Designing an antibody against a Haloprofundus cupin protein

The target is a cupin domain-containing protein from Haloprofundus, possibly just one domain of it. Its site consists mostly of strands and loops, with acidic, aromatic and aliphatic side chains.

Target sequence: MYSRINLADVDAHEADVADAHVKPVGYHLRPAQMRPNVWTFERGESTPSHYQEQQEELYAVLDGRFEFRIEDETLELVPDDYVVVEPQARRRLTAVESGTVLVVGAPNVKDDGVVLDEE

The binder is an antibody Fv with a heavy chain (HC) and a light chain (LC).

Starting design: VH: QVQLVQSGAEVKETGESLNISCKVSGNSFIHYWISWVRQMPGNGLEWMGRILGVDSVTNYRPSFQGHVTISADKSTSTAYLQWRSLKASDTAMYYCARKDTRFSGFLAAVGGLDIWGQGTMVTVSS VL: EIVMTQSPLTLPVTPGAPASISCRSSQSYKSRYLSKLRDWYLQKPGQSPQLLIYLVSKRASGVPDRFSGSGSGTDFTLKISRVEAEDVGVYYCMQNTKISDFGQGTRLEIK

In silico complex, binder last:
Amino acid sequence: MYSRINLADVDAHEADVADAHVKPVGYHLRPAQMRPNVWTFERGESTPSHYQEQQEELYAVLDGRFEFRIEDETLELVPDDYVVVEPQARRRLTAVESGTVLVVGAPNVKDDGVVLDEE
Amino acid sequence: QVQLVQSGAEVKETGESLNISCKVSGNSFIHYWISWVRQMPGNGLEWMGRILGVDSVTNYRPSFQGHVTISADKSTSTAYLQWRSLKASDTAMYYCARKDTRFSGFLAAVGGLDIWGQGTMVTVSS
Amino acid sequence: EIVMTQSPLTLPVTPGAPASISCRSSQSYKSRYLSKLRDWYLQKPGQSPQLLIYLVSKRASGVPDRFSGSGSGTDFTLKISRVEAEDVGVYYCMQNTKISDFGQGTRLEIK
């Protein structure tokens, strides 16, 4: 059995905990083992610095250009870049140019992100 | 139900050291910030600093840095506020409070200081 | 450092009447998220403070819907639609970030 949605049919919501919008594709797809979301950013918008308690996260850049700070390293990401981030690694994603990122976390655990409340 | 239980009231003299504690029940310590808040007699609330349970990262209001030390013990789920040398102006009620900064997909709003300890009255005589 | 200024400092209210407390911060953050880290607390006589409102307008668990928060930028407001006797105490606004700041407090009194 499967579920399917086209991103054009998913409403974007202003994020509560980031300067970004979220298309919550996971709410529509209802996967058992993972939590997928699509993030949209305007130039200069950013997630807070944060980490995940248990989830490993896959980041896939669909469009735009990003700076991704992970602990002491900073990456520049372009479309078709993929990055896996381990749990508890501090990370912050910033749009250098407006864009879209797919983020998939596993296992499927609610309330797993922790914000560090800093610029 | 999560509770923050603080150590008992203290009566001290100027120059003495003091360590007061805030024990967090359940599994609500490791991934939460614990703040310390001072309330001098007849006055409002004053945020002093905070500590993150997982790695003991601390932040202080500059006016308190160097005067107090905030620390934590993960194995006992306890945060501490410590003075090496008390001043008479340290006479106050001291609260610990938890901030839940956990989120899912950046759509789940995180709270403020949602759970508070009962307070520890500290009296410092000259 | 952000200075949080509340108005009024003392608020006498007839039971059943509405009440409004304002809070102004000396500046706001560039980040929209950090600018929304604005809380309201109530300290009843002899008790620890309790969270009423976080993220400008979200009610904490167990807080009655007669309490509401609003605001943006530097100006924030707590409203109580119908004041009850149990609402007596001192209300504090707070910017709740890495280095946090409380307002000076507003004492709500029954007439």

Numbering runs sequentially along each chain, and residues without an HC or LC label belong to the target. All structures and binding outcomes here are predictions from modeled complexes, not measurements. Each candidate is made from the running best and compared with it.

Problem: Can the HC F106→Y candidate out-bind the starting design?

Solution: No, it is predicted to fall short. HC F106, in CDR-H3, hydrogen-bonds to the backbone of D16 and V17, and lies against V17, A18, W39, T47, P48 and H50. Tyrosine's added hydroxyl may suit this largely nonpolar pocket poorly. The candidate has no reliable modeled placement, so its contacts are unknown.

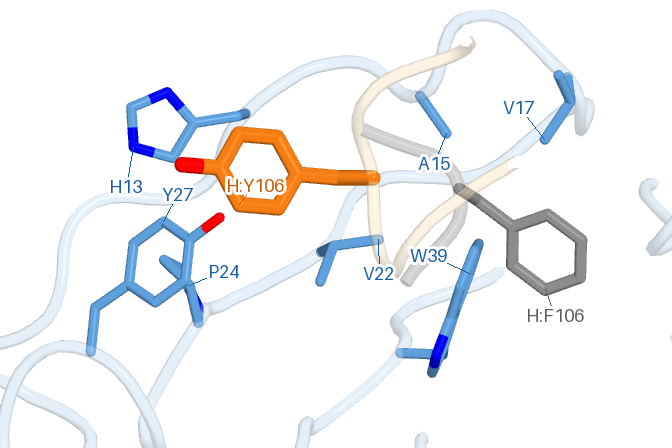
HC F106→Y near target V17, V22 and W39, with the old side chain gray, the new one orange and target residues blue. Dashes in these pictures mark polar contacts in a single prediction; some don't hold up in repeat predictions, and the text doesn't count them.

Problem: Does pairing HC R102→Y with LC L34→Y weaken or strengthen binding?

Solution: It greatly weakens predicted binding. HC R102 in CDR-H3 rests against D111, and LC L34 in CDR-L1 against E119. Losing a positive charge beside an acid could hurt, but the docking is uncertain and the edits cannot be separated.

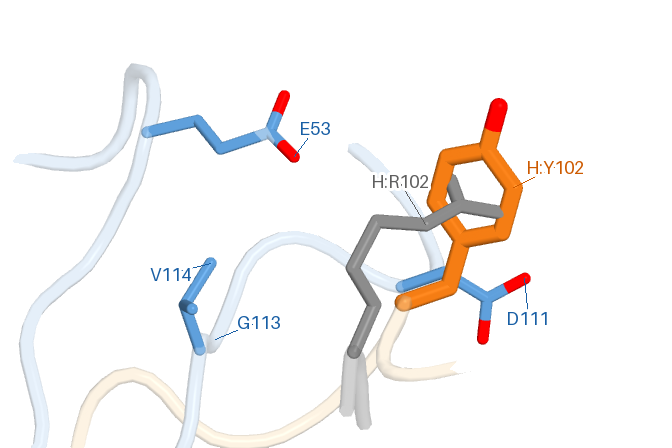
HC R102→Y, overlaid on the earlier pose, near target E53, D111 and V114.

Problem: Which bin fits HC S104→M with HC F106→K: stronger binder, weaker binder, or no change?

Solution: A much weaker binder, by prediction. HC S104 hydrogen-bonds to both the side chain and backbone of D111, using a hydroxyl that methionine lacks. Lysine meanwhile replaces a well-packed ring with a charge. Either could matter, and no dependable pose emerges.

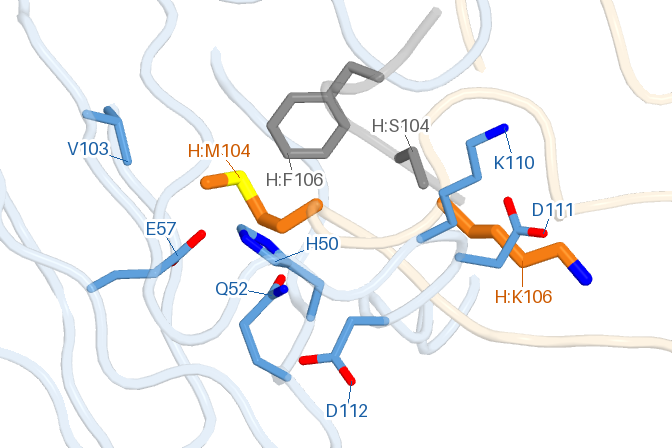
HC S104→M and HC F106→K, overlaid on the earlier pose, near target H50, D111 and D112.

Problem: What is your verdict on HC A109→P: a help, a hindrance, or neither?

Solution: A large predicted hindrance. HC A109 sits against D16. Proline restricts the backbone and removes an amide hydrogen, which may distort CDR-H3, although the model is too unsure to show this.

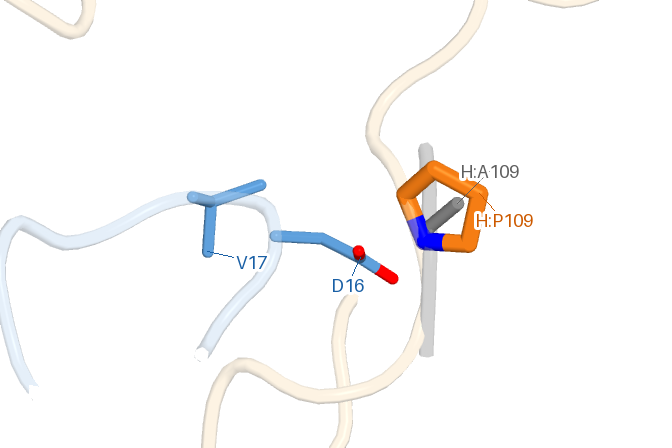
HC A109→P near target D16 and V17.

Problem: Can you tell whether LC R32→T with LC L55→D compromises binding?

Solution: Yes, predicted binding is compromised. LC R32 in CDR-L1 forms salt bridges with E14 and E45, and touches D19, to which its backbone hydrogen-bonds. LC L55 in CDR-L2 only grazes D16. Both edits make the binder more negative beside acids, a plausible cost, but the new contacts are unresolved.

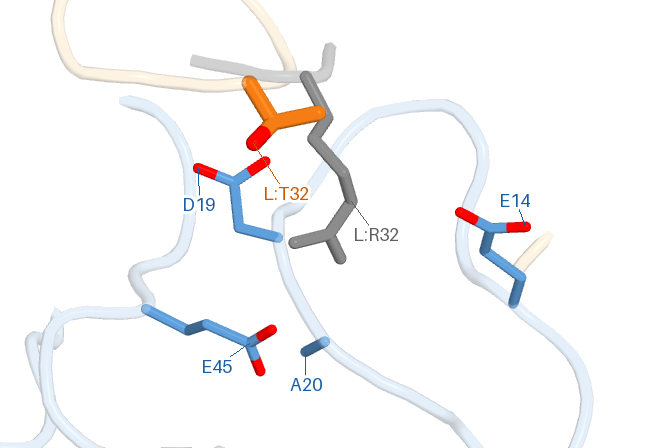
LC R32→T near target E14, D19 and E45.

Problem: Can HC W33→V with HC F103→K out-bind the running best?

Solution: No, it is predicted to fall far short. HC W33 in CDR-H1 leans on L116. HC F103 nestles among V17, H50, G113, V114 and V115, with backbone hydrogen bonds to D112 and G113. Removing both rings probably sacrifices nonpolar packing, though the candidate cannot be placed with assurance.

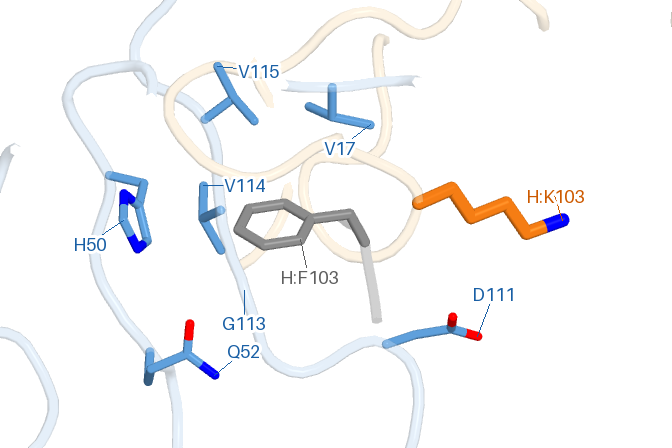
HC F103→K, overlaid on the earlier pose, near target V17, H50 and V115.

Problem: Does HC R102→I weaken or strengthen binding?

Solution: Predicted binding weakens sharply, this time from an edit at that position alone. The pose is uncertain, but isoleucine, like tyrosine, is uncharged, suggesting that arginine's charge or reach matters beside D111.

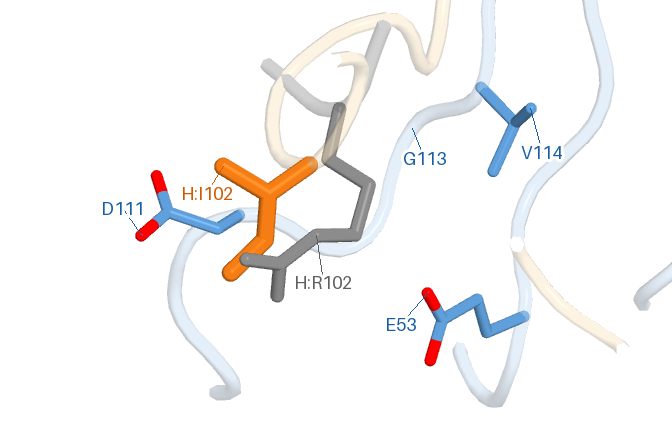
HC R102→I, overlaid on the earlier pose, near target E53 and D111.

Problem: Is HC T101→V with HC F106→M a stronger binder, a weaker binder, or no change?

Solution: A weaker binder, as modeled. HC T101 touches V115 and hydrogen-bonds to its backbone through both main chain and side chain. Valine lacks the hydroxyl, and methionine lacks the flat ring of HC F106. Without a trustworthy pose or separate candidates, the blame stays unassigned.

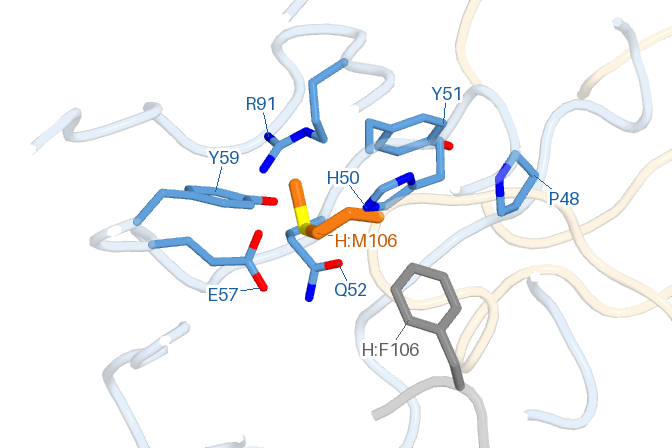
HC F106→M, overlaid on the earlier pose, near target P48, H50 and Y51.

Problem: Is HC F103→S with LC L37→R a help, a hindrance, or neither?

Solution: A predicted hindrance. Serine is too small to fill the space between V17, H50 and V115, while LC L37 in CDR-L1 merely brushes D117. The lost ring is a likely cause, though the docking is unsettled. The starting design remains the running best.

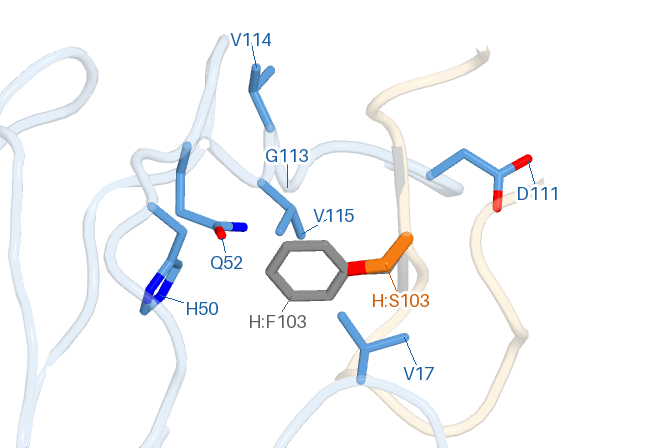
HC F103→S near target V17, H50 and V115.

Problem: Can you tell whether HC V54→L with LC L37→R compromises binding?

Solution: It doesn't; it strengthens predicted binding. HC V54 in CDR-H2 scarcely reaches Y51, Q88 and R90, whereas the longer leucine settles against Y51 and Q88. LC R37 gains a salt bridge with E118, while LC R32 loses its packing against D19. Either edit could supply the gain, but the arginine's presence here adds suspicion that HC F103→S caused the previous decline. Both edits carry forward.

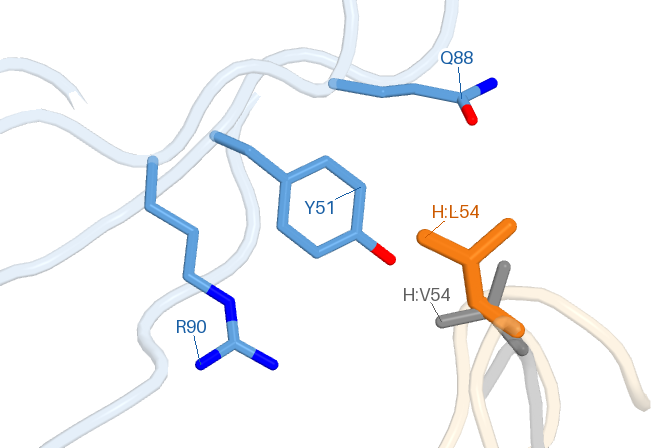
HC V54→L near target Y51, Q88 and R90.

Problem: Can HC V57→D with HC R102→Y out-bind the new running best?

Solution: No, the prediction puts it far behind. HC V57 in CDR-H2 lies just within reach of R90. HC R102 now forms a salt bridge with E53 and a hydrogen bond to the D111 backbone. Tyrosine cannot keep that salt bridge, which fits the earlier results at this position. The pose is unclear, however, and the aspartate may contribute.

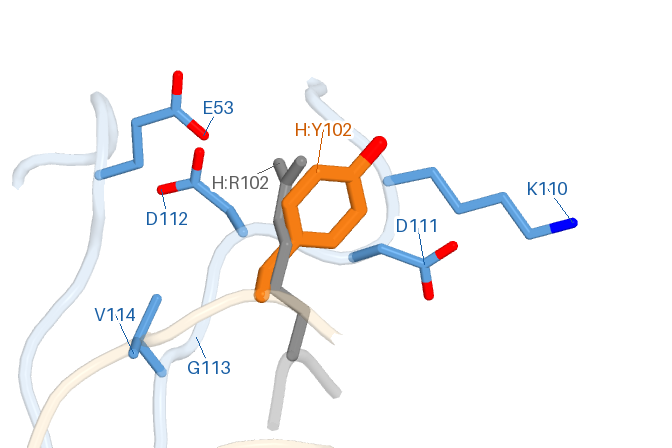
HC R102→Y, overlaid on the earlier pose, near target E53, D111 and D112.

Problem: Does HC L107→K weaken or strengthen binding?

Solution: It greatly strengthens predicted binding. In the running best, this CDR-H3 leucine only skims D16, and lysine only skims D16 and D111. Elsewhere, HC F103 gains contact with P48, LC R32 regains its packing against D19, and HC H31 switches its hydrogen bond from Y51 to E53. HC W33 and HC R50 lose contacts with L116. These shifts do not readily explain so large a gain; general attraction to the nearby acids may contribute. The edit is kept.

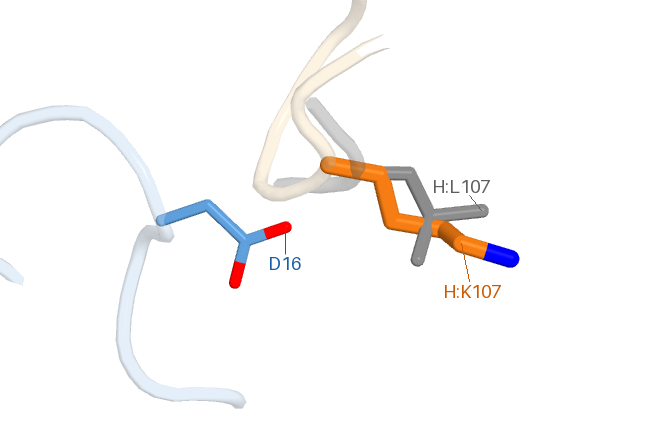
HC L107→K near target D16.

Problem: Which bin fits HC L52→F with LC Y29→F: stronger binder, weaker binder, or no change?

Solution: A stronger binder, by prediction. HC L52 in CDR-H2 has no lasting contact in the running best, but phenylalanine reaches Y51, V114 and L116, a patch suited to a nonpolar ring. HC H31 returns to Y51, giving up its hydrogen bond to E53, and HC T101 gains one to the V115 backbone. LC position 29 has no stable contact before or after. The contacts point toward HC F52, though no candidate isolates it. Both edits carry forward.

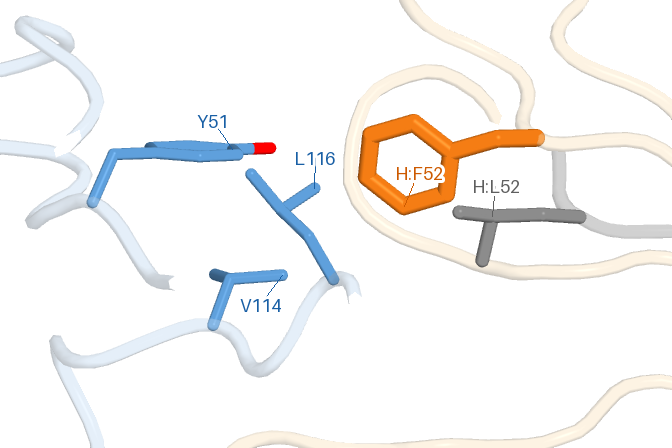
HC L52→F near target Y51, V114 and L116.

Problem: What is your verdict on HC H31→Y with LC R37→I: a help, a hindrance, or neither?

Solution: A large predicted hindrance. HC H31 in CDR-H1 touches Y51 and E53 and hydrogen-bonds to Y51. Tyrosine instead bonds to E53 and rests on E53 and V114, while HC F52 loses Y51 and V114. LC R37 had been hydrogen-bonding to the D16 backbone, whereas isoleucine just brushes D117. HC R50 trades E118 for D117, which HC K99 also engages, and HC F103 gains V114. Disturbed packing around Y51 and the lost arginine may each outweigh those gains.

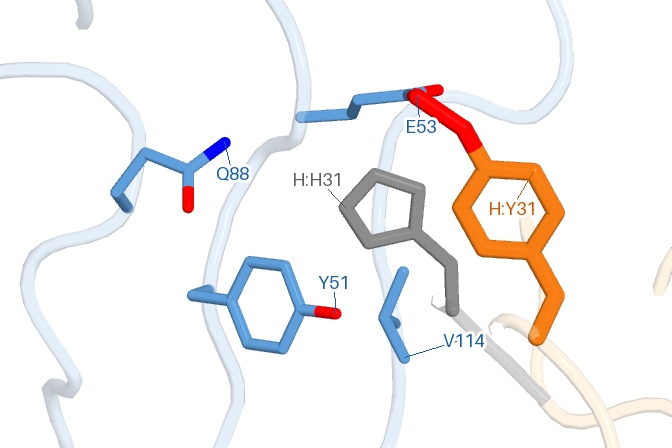
HC H31→Y near target Y51, E53 and V114.

The overall best design carries HC L52→F, HC V54→L, HC L107→K, LC Y29→F and LC L37→R. Its interface is modeled with confidence, and it is predicted to bind far better than the start.

Final design: VH: QVQLVQSGAEVKETGESLNISCKVSGNSFIHYWISWVRQMPGNGLEWMGRIFGLDSVTNYRPSFQGHVTISADKSTSTAYLQWRSLKASDTAMYYCARKDTRFSGFKAAVGGLDIWGQGTMVTVSS VL: EIVMTQSPLTLPVTPGAPASISCRSSQSFKSRYLSKRRDWYLQKPGQSPQLLIYLVSKRASGVPDRFSGSGSGTDFTLKISRVEAEDVGVYYCMQNTKISDFGQGTRLEIK

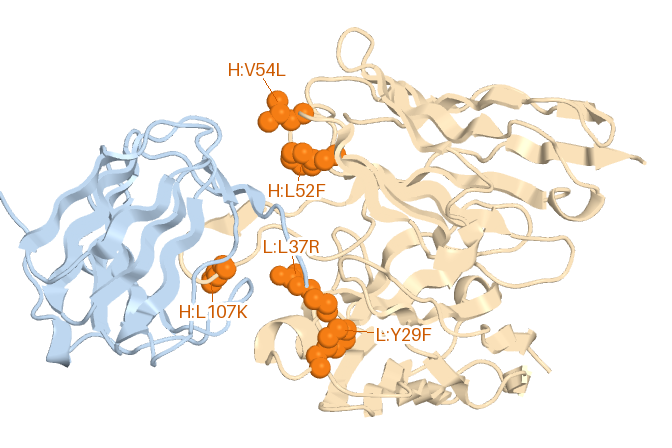
The final complex, with the target pale blue, the binder pale orange and the changed side chains as orange spheres.

For this target, the predictions favor a CDR-H3 with nonpolar rings at HC F103 and HC F106. In the final model, the first lies against V17, H50 and V115, and the second against H13, A15, V22, P24 and Y27. Small hydroxyl side chains at HC T101 and HC S104 supply hydrogen bonds to V115 and D111. Around Y51, the predictions favor larger nonpolar side chains at HC F52 and HC L54, alongside HC H31 and the salt bridge from HC D55 to R90.

Near the acidic loops they favor positive charge: HC R102 and HC K107 by D111, LC R32 facing E14 and E45, LC R37 by D16, and HC R50 and HC K99 facing E118. They disfavor proline at HC position 109, tyrosine at HC position 106 and loss of HC R102. Removing the other interface rings, hydroxyls or positive charges also looks unpromising, though that evidence comes from paired edits.